User: The target is a DUF1232 domain-containing protein from Flexivirga, possibly just one domain: MGDAIEGIGLARLLASASFRRSREVAAQLAGDAAGLRQLLADVERKVFAVGSLTSSPRGVHVDIAGAMVEAHLEELTEPGLTAERRAVLTSDPRPRVVIAALHYLVTERDVVPDWLPTGHLDDLLVLQWASDVARGDLPLV

The starting nanobody, numbered sequentially along its chain, is: QVQLQESGGGLVQAGGSLRLSCAASGSDFSRDPMGWYRQAPGKQREFVAISDNGPRYYAGSVKGRFTISRDNAKNTVYLQMNSLEPEDTAVYYCNVLKNNVLYWGQGTQVTVSA

Where does it sit?

Advisor: It covers the target's helical stretch from V60 to A71, with neighbors including E44, Q128 and R135. CDR2 and the framework meet that stretch, CDR1 reaches target R135, and CDR3 lies by target P57, V60 and Q128. However believable, all structures and binding effects here are computed, not measured.

User: Binder P55, in CDR2, rests on target A67 and A71. Is P55K likely to hurt the interaction?

Advisor: No, predicted binding stays about level, so the start remains the current lead. The pose shifts: lysine only grazes target A134, and binder R31 loses its hydrogen bond to target R135. New packing by binder Y57 and L97 may compensate.

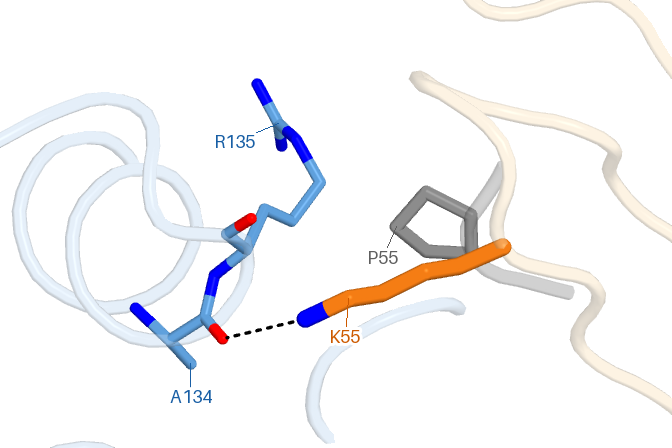
P55K near target A134 and R135, with the old binder overlaid on the new pose, the old side chain gray, the new orange and target residues blue. These views use one predicted model apiece and draw its polar contacts as dashes; the description keeps to bonds found in a majority of the models.

User: Binder Y57, in CDR2, lies against target D63, G66 and A67, and binder L102, in CDR3, against target P57 and V60. What affinity change is expected for Y57H with L102Y?

Advisor: Essentially none is predicted, so neither is kept. Histidine leaves target D63 and hydrogen-bonds to E70, while tyrosine adds target R58 and a hydrogen bond to H61. Gains and losses may cancel.

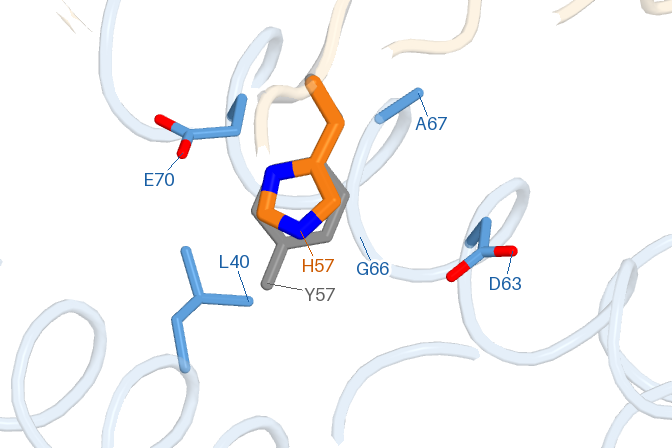
Y57H beside target D63, G66, A67 and E70.

User: Does Y57I alone, replacing that ring over target G66 and A67, tend to improve or spoil binding?

Advisor: It spoils predicted binding badly, leaving no reliable pose. A short, branched, nonpolar side chain may suit this flat, acid-flanked patch poorly.

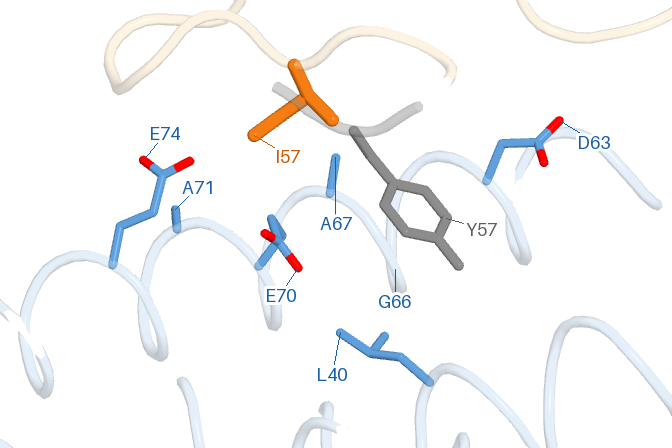
Y57I with target D63, G66, A67 and E70.

User: Is Y57R, at the same spot, likely to hurt?

Advisor: No, it should help, and this mutant becomes the current lead. Arginine lies along target G66, A67 and E70 and hydrogen-bonds to the target's L40 backbone. Its length and positive charge probably suit the acidic surroundings. Binder N100 also gains a hydrogen bond to target H61.

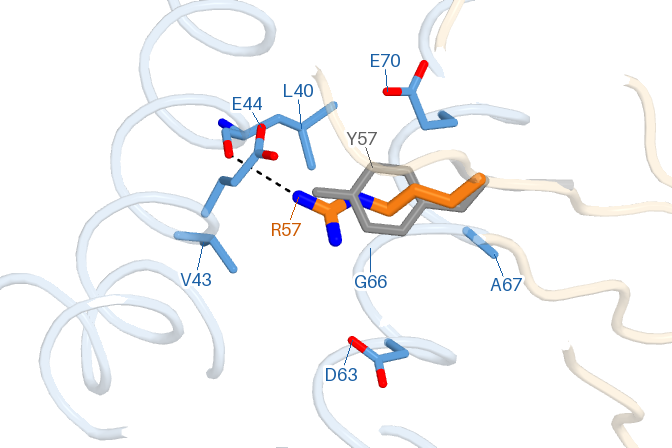
Y57R among target L40, G66, A67 and E70.

User: Binder P33, in CDR1, contacts target I64 and R135, while binder N95, in CDR3, skims target V60. What is expected from P33I with N95R?

Advisor: A large drop in predicted affinity, with no dependable pose. Losing proline's rigidity or crowding in an arginine could each be responsible.

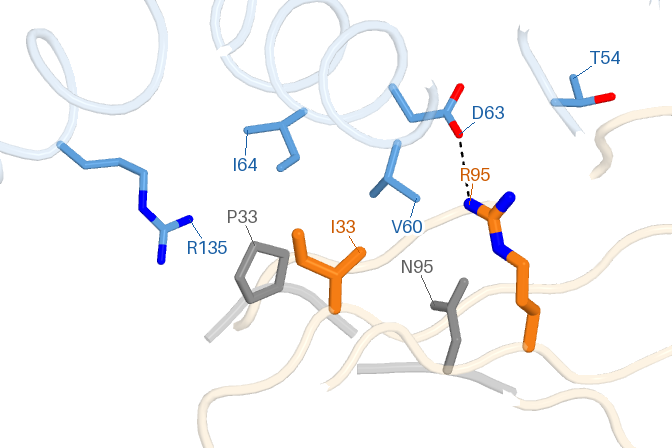
P33I and N95R with target V60, D63, I64 and R135.

User: Binder R57 reaches the target's L40 backbone and E70, while binder K98, in CDR3, has no stable contact. Does R57Y with K98R improve or spoil binding?

Advisor: It weakens predicted binding. Tyrosine packs against target L40, D63, G66 and A67 but lacks the backbone hydrogen bond and E70 contact, and R98 finds no partner. The reversal is the likelier cause, given the result for Y57R alone.

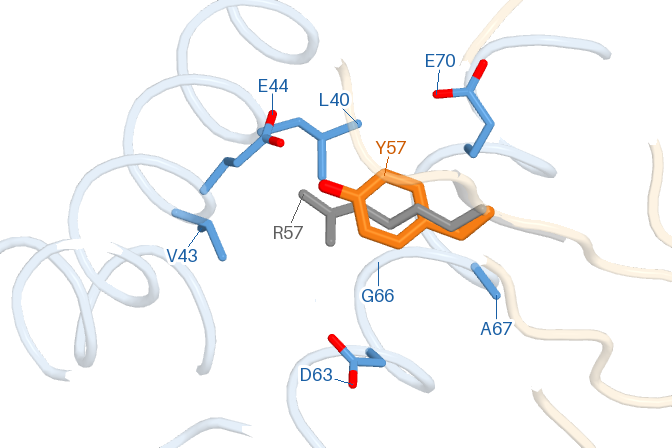
R57Y near target L40, D63, G66, A67 and E70.

User: Binder R56, in CDR2, brushes target A67 and E70, and binder L102 covers target S56, P57 and V60. Is R56I with L102V likely to hurt?

Advisor: No, the interaction probably stays the same, and the current lead stands. Isoleucine remains peripheral, valine hardly reaches the target, and binder R31 loses a salt bridge to target D137. The contacts don't explain why these losses cost so little.

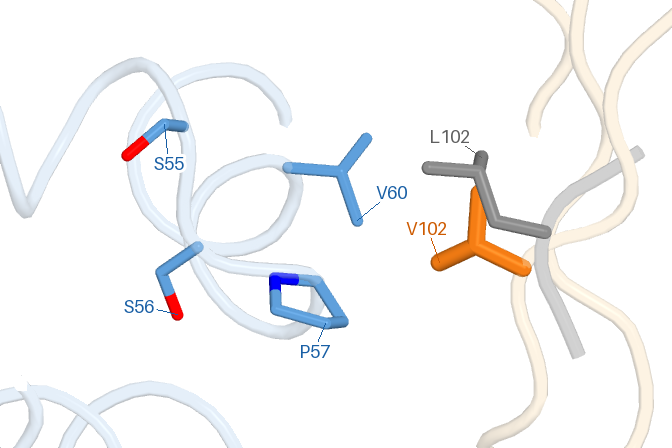
L102V by target S56, P57 and V60.

User: What is expected from R57I with N95V, replacing the binder's link to target L40 and its light touch on target V60?

Advisor: A steep predicted decrease, and no trustworthy pose. Isoleucine at binder position 57 is already poor alone, so it may suffice to explain this. N95V's share is unknown.

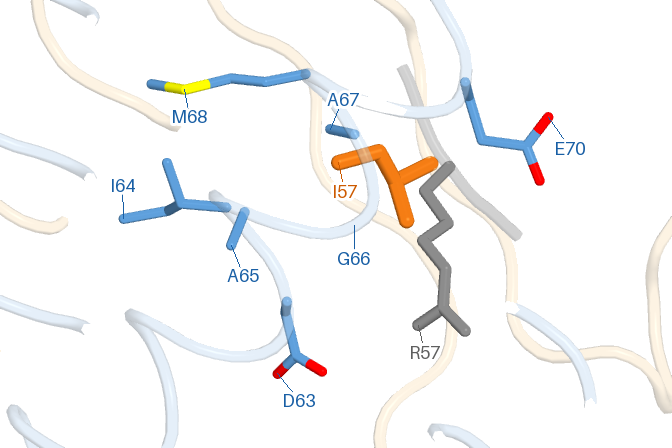
R57I overlaid on the earlier design's pose, near target G66, A67 and E70.

User: Binder P55 sits on target A67 and A71, and binder L102 on target S56, P57 and V60. Does P55M with L102Y improve or spoil binding?

Advisor: It tends to spoil it in the predictions. Methionine adds target M68 and tyrosine hydrogen-bonds to target H61, but binder L97 and N100 lose H61, and binder R31 loses target D137. The larger side chains may displace existing contacts, though neither can be singled out.

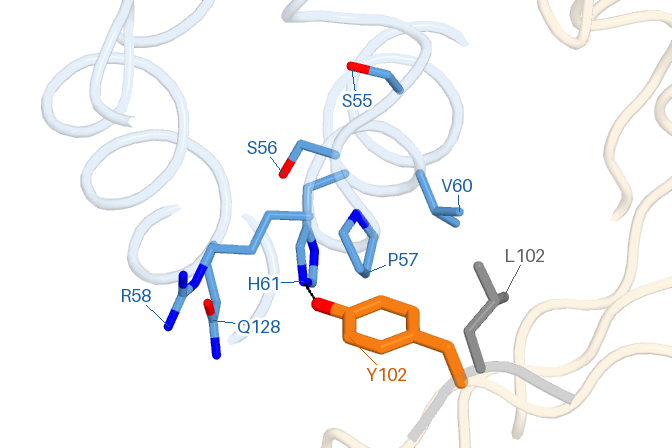
L102Y against target P57, R58, V60 and H61.

User: Neither binder Y58, in CDR2, nor binder K98 holds a lasting target contact. Is Y58T with K98R likely to hurt?

Advisor: No, it is predicted to help, and both edits join the current lead. Neither new residue engages the target steadily, and CDR3 even loses contacts with target H61 and P57, so the interface doesn't explain the gain. An effect on the binder's own conformation is possible.

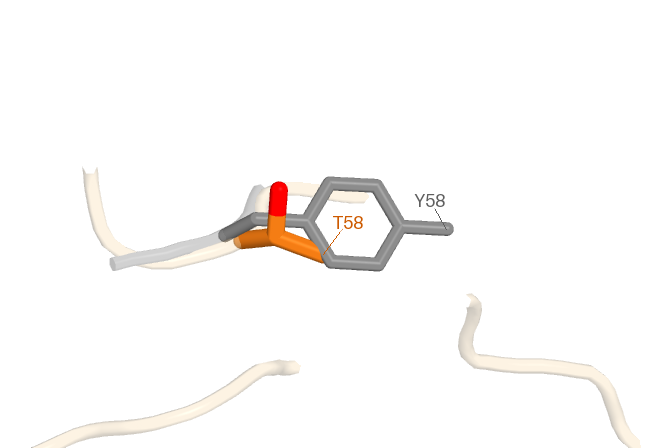
Y58T, with no target residue close enough to draw.

User: Binder I50, in CDR2, presses against target D63 and I64. What affinity change is expected for I50N?

Advisor: A predicted decrease. Asparagine hydrogen-bonds to the target's D63 backbone but gives up the packing. One polar bond seemingly cannot replace the hydrophobic contact with target I64.

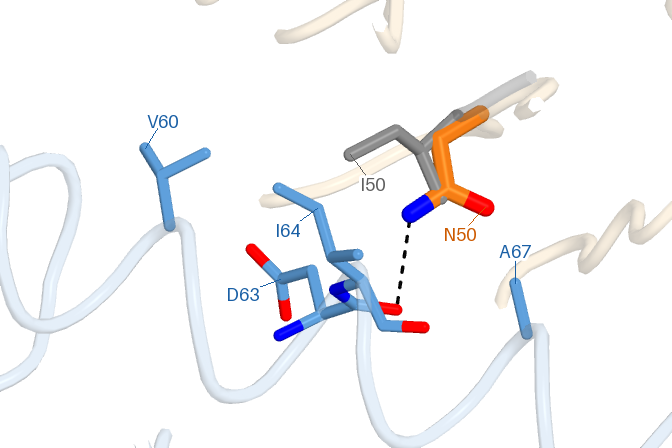
I50N next to target D63 and I64.

User: Does I50S with R56P improve or spoil binding, changing that same isoleucine and the binder arginine that skirts target A67 and E70?

Advisor: Predicted binding falls sharply, and no convincing pose emerges. Serine probably sacrifices the packing, as asparagine does, while proline could distort CDR2. Their effects can't be separated.

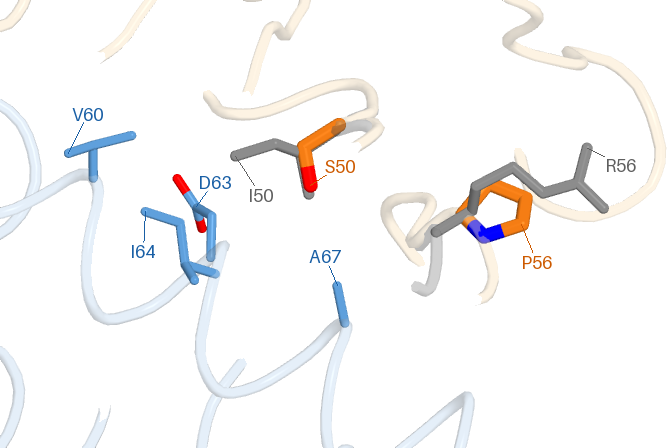
I50S and R56P overlaid on the earlier design's pose, near target D63, I64 and A67.

User: Binder D52, in CDR2, forms a salt bridge with target R135, and binder V101, in CDR3, has no consistent contact. Is D52V with V101T likely to hurt?

Advisor: No, the prediction improves, making this mutant the current lead. Valine packs against target I64 and R135, while threonine gains no steady partner. Extending the hydrophobic patch may outweigh the salt bridge, although neither edit is tested alone.

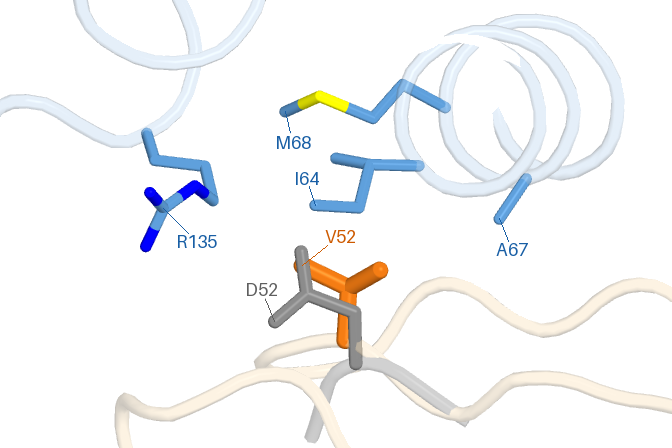
D52V beside target I64 and R135.

User: Binder R56 grazes target A67 and E70, and binder A59, also in CDR2, grazes target E44. What is expected from R56V with A59N?

Advisor: No predicted change to speak of, so neither carries forward. Both replacements touch the same residues just as lightly, which suggests tolerant edge positions.

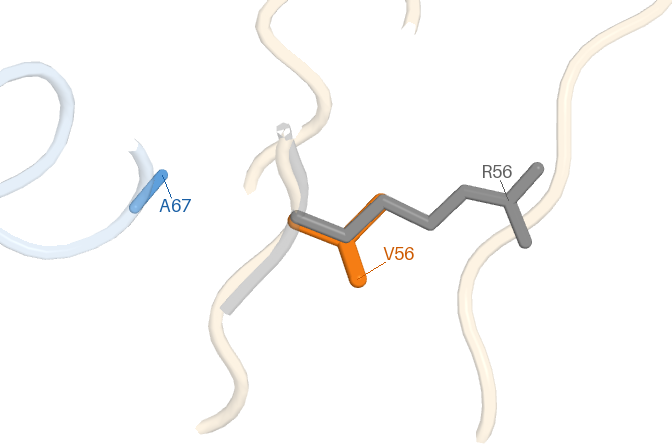
R56V near target A67.

User: Binder P55 now nestles against target A67, M68 and A71. Does P55V improve or spoil binding?

Advisor: It lowers predicted binding. Valine keeps the alanines but loses target M68, and binder R57 trades packing on target L40 for E70. Proline may fit this pose best, since lysine breaks even only in a shifted one.

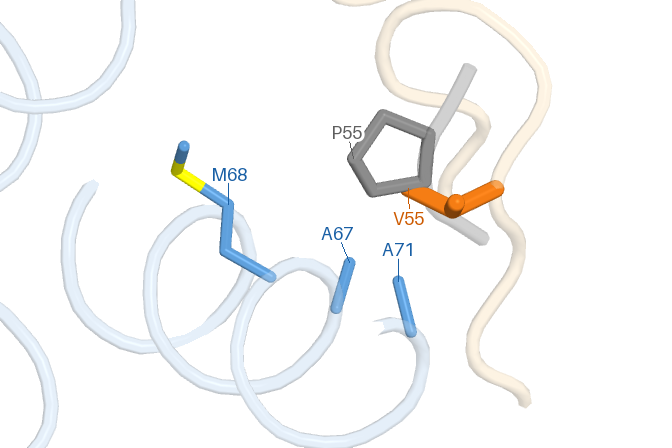
P55V by target A67, M68 and A71.

User: Which design comes out best, and what does this target want?

Advisor: The best carries D52V, Y57R, Y58T, K98R and V101T, and is predicted to bind far better than the start: QVQLQESGGGLVQAGGSLRLSCAASGSDFSRDPMGWYRQAPGKQREFVAISVNGPRRTAGSVKGRFTISRDNAKNTVYLQMNSLEPEDTAVYYCNVLRNNTLYWGQGTQVTVSA

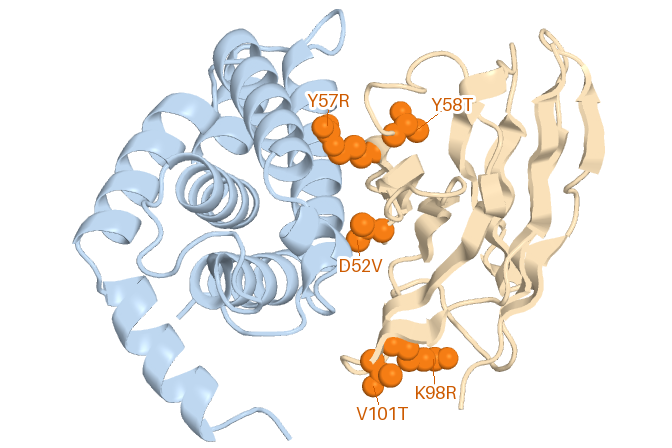
The final complex, with the target pale blue, the binder pale orange and side chains that differ from the start as orange spheres.

The predictions favor a compact nonpolar patch, binder P33, I50, V52 and P55, over target I64, A67, M68, A71 and R135. At binder position 57 they favor long, positive arginine, the only gain traced to a single edit, which finally spans target L40, G66 and A67 and forms a salt bridge with E70.

Other contacts persist without being tested by edits. Binder Y37 and F47 meet target D63, binder R31 holds target R135 and D137, and binder G60 and K63 pair with target E44 and E70, respectively. Binder L97 and L102 cover target V60, though position 102 appears fairly tolerant.

The predictions argue against isoleucine at binder position 57, small polar residues at 50 and valine at 55, and, less certainly, against changing binder P33 or N95. Extra hydrogen bonds alone do not reliably improve predicted binding.